# Designing a nanobody against a YciI family protein

The target is a YciI family protein from Pseudomonadota, or possibly one domain of it. The site is a mostly helical surface with a little adjoining loop, mixing hydrophobic and charged side chains.

Target sequence: MFVVNLSYKKPISEIEKQIEAHRAFLDIYYKGGYFLASGAKNPRNGSIILVNSKIKRDTLEKILLEDPFSIEGIADYEIIEFVPSKYAAILADSI

The binder is a 113-residue nanobody, starting from this sequence: QVQLQESGGGLVQAGGSLRLSCAASGNTISNKLMGWYRQAPGKEREFVAAILFSGIKVYADSVKGRFTISRDNAKNTVYLQMNSLKPEDTAVYYCASITRGYWGQGTQVTVSS

All structures and binding outcomes here are computed, not measured. Numbering is sequential along each chain rather than by an antibody scheme. Every substitution is made in the binder, and each design is built on and compared with the best so far, the incumbent.

## 1. What do L52W in CDR2 and T99Y in CDR3 do?

The pair is predicted to weaken binding greatly. In the starting design, L52 lies against target Y29, I63 and E66, and T99 against target F25 and P68. The variant cannot be placed reliably. Either aromatic ring may be too bulky.

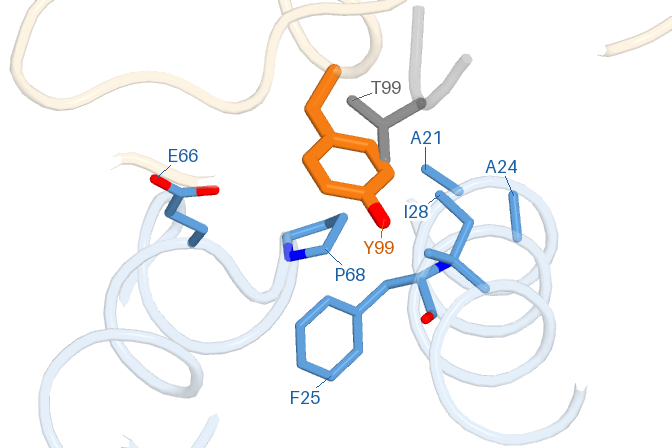
T99Y near target F25, E66 and P68, with the old side chain gray, the new one orange and target residues blue. Only one of the repeated predictions is pictured each time, with dashes for its possible hydrogen bonds; the text follows the consensus of the predictions, so the two can differ.

## 2. How does T99G fare on its own?

Predicted binding is essentially unchanged, so the incumbent stays. Glycine gives up threonine's packing against target F25 and P68 and only grazes E66, P68 and I71. That packing apparently contributes little.

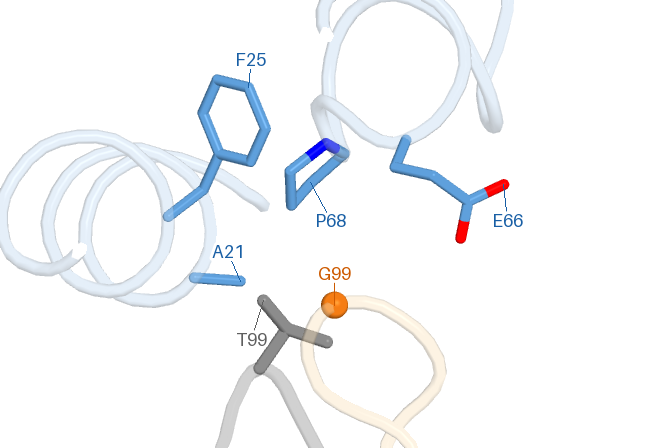
T99G near target F25, E66 and P68.

## 3. What follows from L33H in CDR1 with F53N in CDR2?

These substitutions are predicted to weaken binding. L33 rests on target I28 and F53 on target E66, but their replacements yield no dependable pose. Polar histidine may be a poor partner for isoleucine, though asparagine could share the blame.

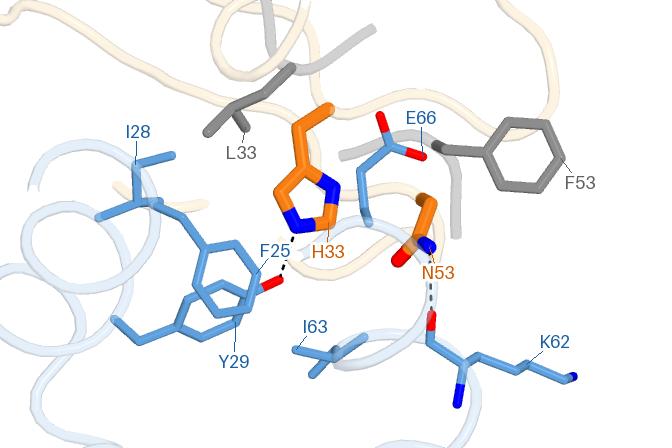
L33H and F53N near target I28, Y29 and E66.

## 4. What happens when CDR2 takes A50M and L52W?

Binding is predicted to weaken sharply, and the pose becomes uncertain. A50 sits against target I28, and L52 against target Y29, I63 and E66. Both substitutions add bulk. Tryptophan 52 has now appeared in two much weaker designs, making it a suspect, although it is never tested alone.

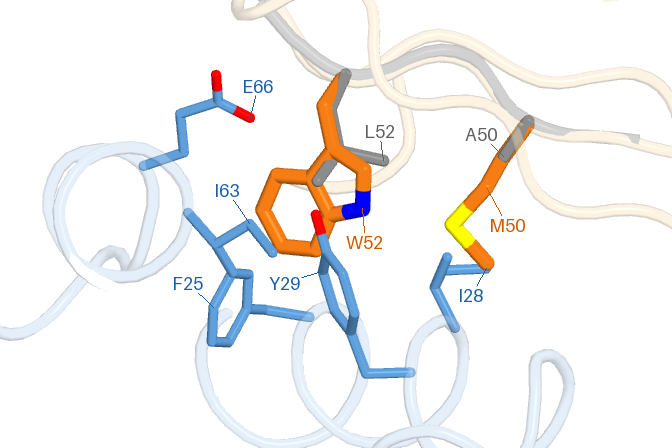
L52W and A50M near target I28, Y29 and I63, with the variant laid onto the earlier design's pose.

## 5. How does CDR3 respond to I98M and T99L?

The design is predicted to bind far more weakly. I98 contacts target I28, and T99 target F25 and P68, whereas the variant has no trustworthy placement. Both replacements are hydrophobic, so the trouble may be shape: each reaches farther than the β-branched residue it replaces.

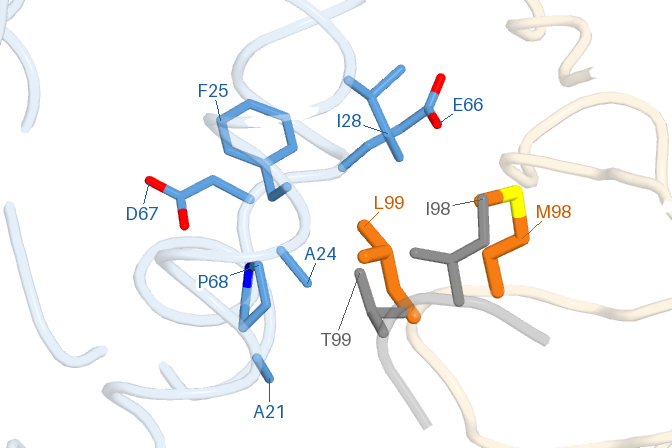
T99L and I98M near target F25, I28 and P68.

## 6. What is the effect of L33N with A50S?

A large weakening of binding is predicted, with no settled pose. Binder L33 and A50 both touch target I28. Surrounding that hydrocarbon side chain with polar groups probably costs hydration without offering hydrogen bonds in return.

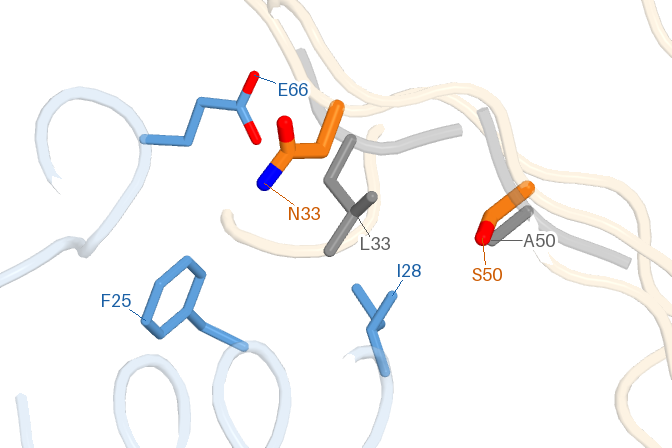
L33N and A50S near target F25, I28 and E66.

## 7. What do the neighbouring substitutions F53S and S54T do?

They leave predicted binding about level and are not kept. S53 replaces phenylalanine's packing with backbone and side-chain hydrogen bonds to target E66, and binder V58 reaches target G32. However, T54 lacks the backbone bond S54 made to E66 and only brushes T59, K62, I63 and E66. Gains and losses may cancel.

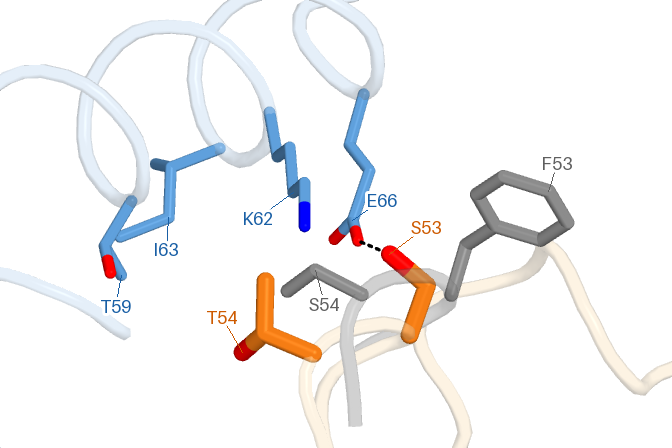
F53S and S54T near target K62, I63 and E66.

## 8. How does L33F fare with R100M in CDR3?

Together they are predicted to weaken binding severely, leaving the pose unresolved. R100 scarcely meets target I71 and E72, while L33 sits directly against target I28. A rigid ring at 33 is therefore the likelier problem, though the pair cannot prove it.

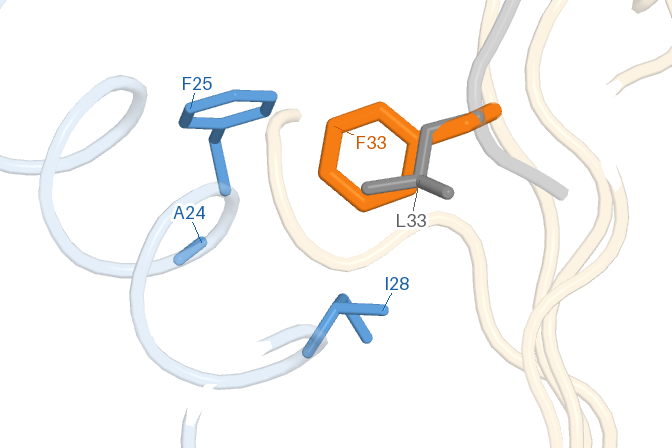
L33F near target A24, F25 and I28.

## 9. What happens when N31T in CDR1 accompanies F53S?

This design is predicted to strengthen binding and becomes the incumbent. S53 again hydrogen-bonds to target E66 through backbone and side chain, a hydroxyl being a natural partner for a carboxylate. Binder I56 gains target K62 and binder V58 gains target Y29 and Y34, while L52 loses Y29.

Binder position 31 has no lasting target contact before or after. Design 7 also carried F53S, so the difference could come from keeping S54 or from an indirect effect of T31.

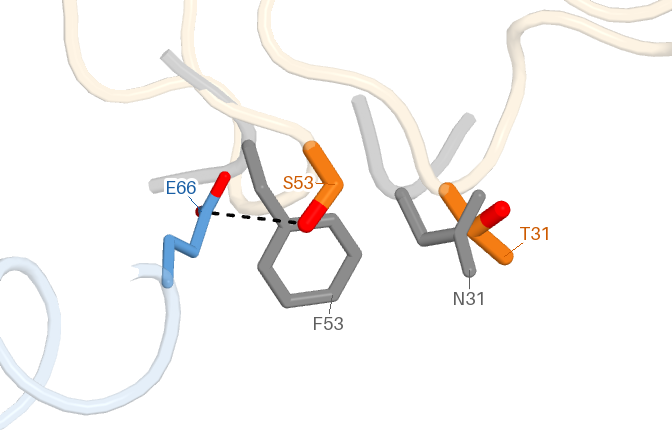
F53S and N31T, with target E66.

## 10. What comes of L52G with R100Y?

The pair is predicted to strengthen binding greatly, and both substitutions carry forward. G52 gives up leucine's packing against target I63 and E66, only skimming Y29 and E66. Y100 lays its ring against target I71, where arginine held no stable contact.

The pose also shifts. Binder L33 gains target F25 and Y29, and S53 nestles against E66, while S54 loses its hydrogen bonds to E66 and I56 leaves K62. Removing leucine may permit this reseating and tyrosine may anchor it, but their contributions cannot be separated.

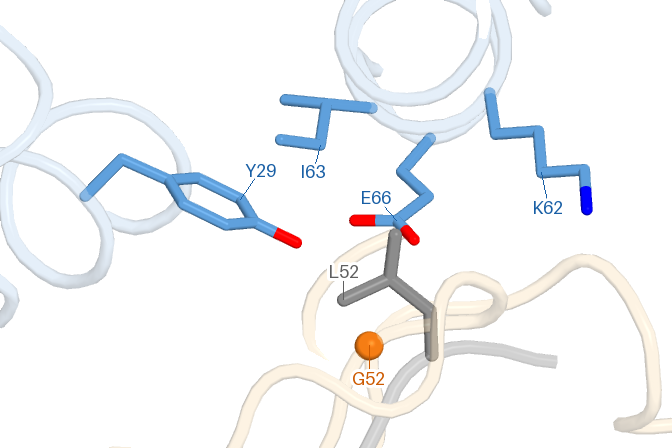
L52G near target Y29, I63 and E66.

## 11. What does T99G do in this incumbent?

It makes no appreciable difference to predicted binding and is set aside. T99 now hydrogen-bonds to the backbone of target E66 and touches I71, whereas glycine just grazes A21, A24 and P68. The contacts do not explain why that loss costs so little.

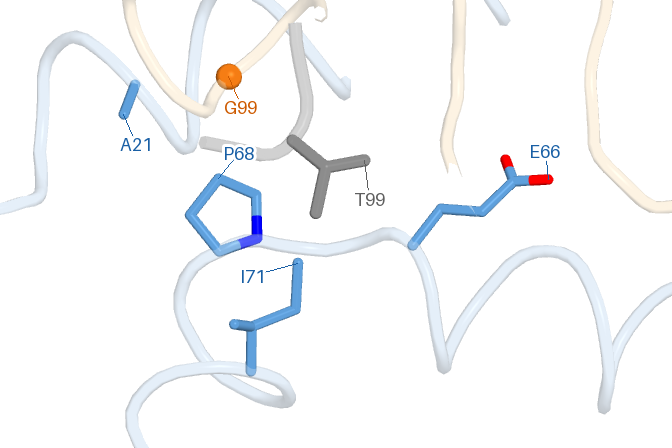
T99G near target E66, P68 and I71.

## 12. And if S54T joins T99G?

Predicted binding again holds steady, and the incumbent remains. G99 loses the same contacts, while T54 keeps serine's contact with target K62 and adds T59. Since T99G alone is neutral, the extra methyl at 54 seems to matter little.

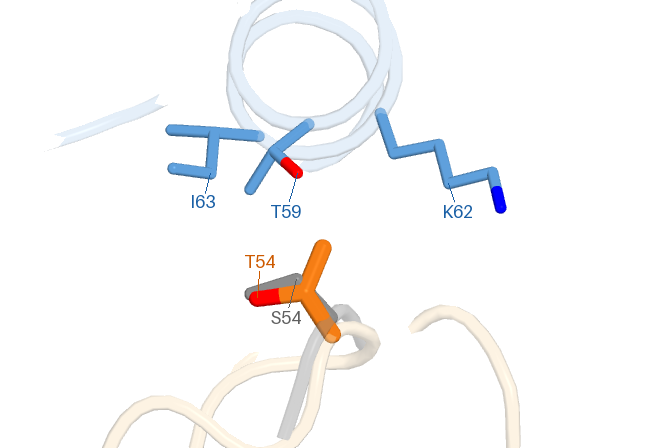
S54T near target T59, K62 and I63.

## 13. How do I56K and V58Y in CDR2 fare?

They are predicted to weaken binding substantially, and no reliable pose emerges. I56 lies against target Y34, and V58 against target I28, K31 and G32. Lysine brings charge to a hydrophobic contact, and tyrosine may crowd the helix, so either could be responsible.

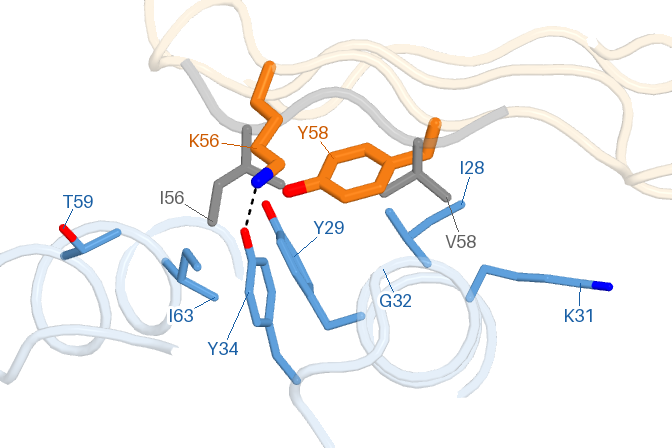
V58Y and I56K near target I28, K31, G32 and Y34.

## 14. What does I98V change?

Binding is predicted to stay much the same, so I98 is retained. Valine preserves the contacts with target A24 and I28, suggesting that a slightly shorter branched hydrophobe serves equally well.

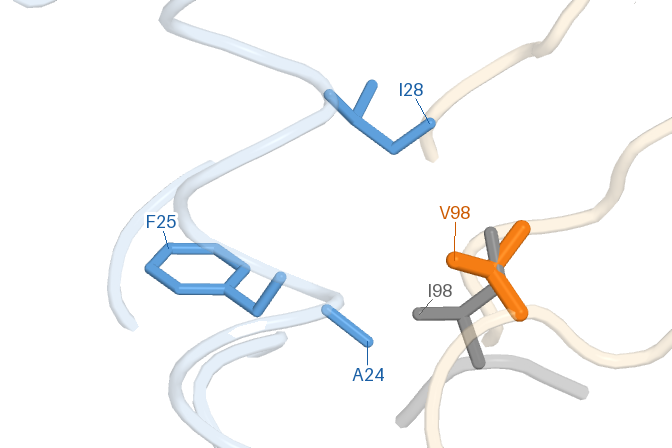
I98V near target A24, F25 and I28.

## 15. What is the effect of T99S?

This substitution is predicted to strengthen binding, giving a new incumbent. Serine keeps the hydrogen bond to the backbone of target E66 but lets go of I71. Binder K32 now meets I71, and binder I98 gains target F25. Dropping the methyl may let the loops settle closer while preserving the hydroxyl that glycine lacks.

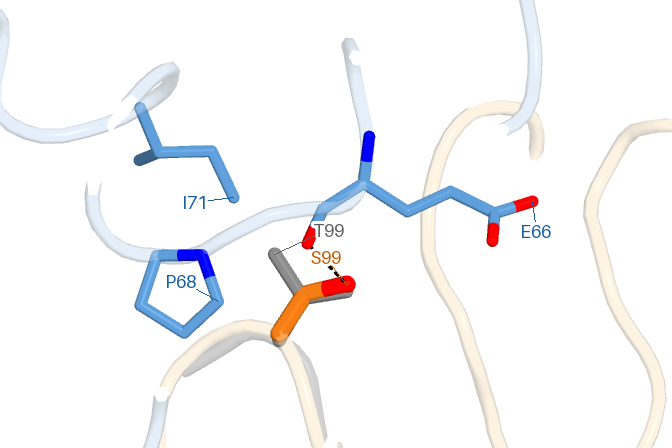
T99S near target E66, P68 and I71.

## 16. What does I98K do?

Lysine is predicted to weaken binding and is not adopted. I98 fits against target A24, F25 and I28, but K98 makes only glancing contact with A24. A charged, flexible chain seems ill suited to this nonpolar patch.

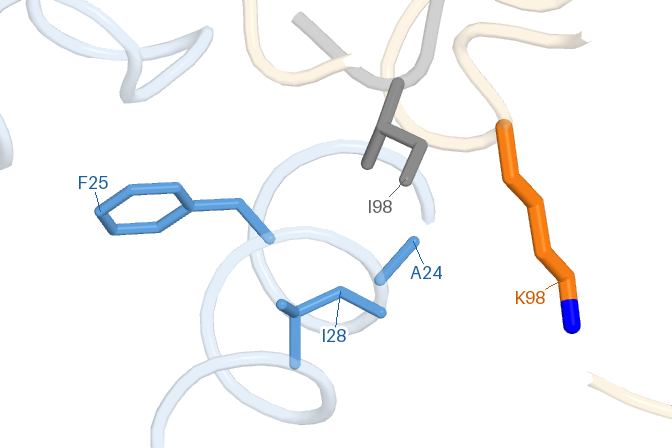
I98K near target A24, F25 and I28.

## 17. What follows from S53L with S99G?

The combination is predicted to weaken binding. L53 touches target K62 and E66 and keeps its backbone hydrogen bond to E66, but loses the side-chain one. G99 loses its bond to the E66 backbone. Binder I98 leaves target F25, while I56 gains target T59. The missing hydroxyls plausibly explain the decline, though designs 11 and 15 suggest S99G alone could account for it.

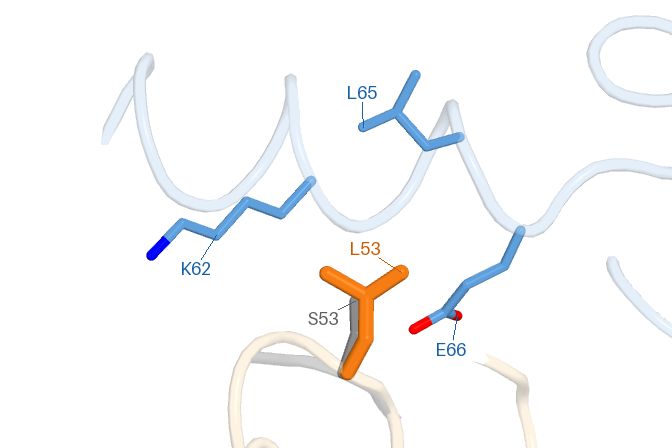
S53L near target K62, L65 and E66.

## 18. How does the design respond to L33Y and S99R?

Binding is predicted to weaken markedly, with no credible pose. L33 sits among target F25, I28, Y29 and E66, and S99 bonds to the E66 backbone. Either larger replacement could overfill its space, even though arginine is opposite in charge to the nearby glutamate.

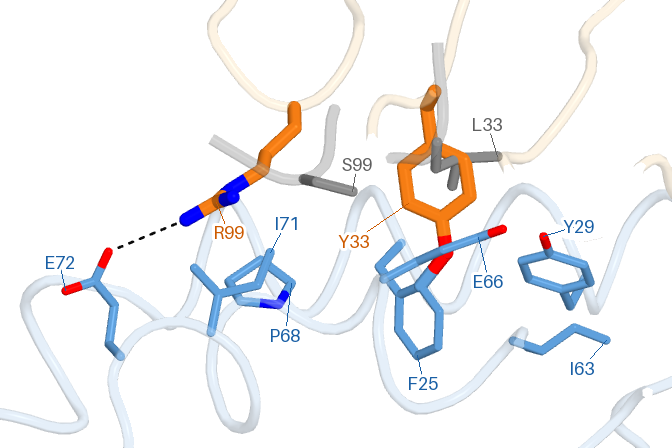
L33Y and S99R near target F25, Y29, E66 and I71.

## What this target wants from a binder

The best overall is design 15, carrying N31T, L52G, F53S, T99S and R100Y. It is predicted to bind far more strongly than the starting design, with a confidently modelled interface.

Final sequence: QVQLQESGGGLVQAGGSLRLSCAASGNTISTKLMGWYRQAPGKEREFVAAIGSSGIKVYADSVKGRFTISRDNAKNTVYLQMNSLKPEDTAVYYCASISYGYWGQGTQVTVSS

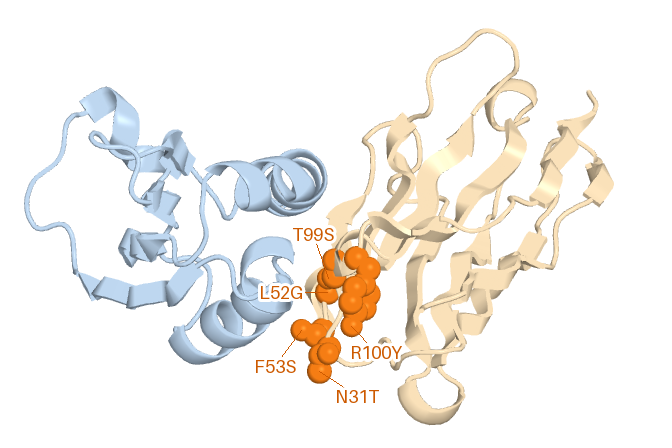
The final complex, with the target pale blue, the binder pale orange and side chains that differ from the start as orange spheres.

The predictions favor compact hydrophobic side chains around target F25 and I28: leucine at binder position 33, alanine at 50, valine at 58, and isoleucine or valine at 98. Binder F47, in the framework, extends this patch to target K31, and binder I56 covers target Y34.

Around target E66 they favor small hydroxyl-bearing residues, with binder S53 bonding to the glutamate and S99 to its backbone. Glycine at 52 and tyrosine at 100 are favored as a pair, the tyrosine joining binder K32 against target I71. Position 54 accepts serine or threonine.

The clearest thing to avoid is lysine at 98. The predictions also disfavor added bulk at 50, 52, 58 or 99, lysine at 56, and polar or aromatic residues at 33, although these warnings all rest on paired substitutions.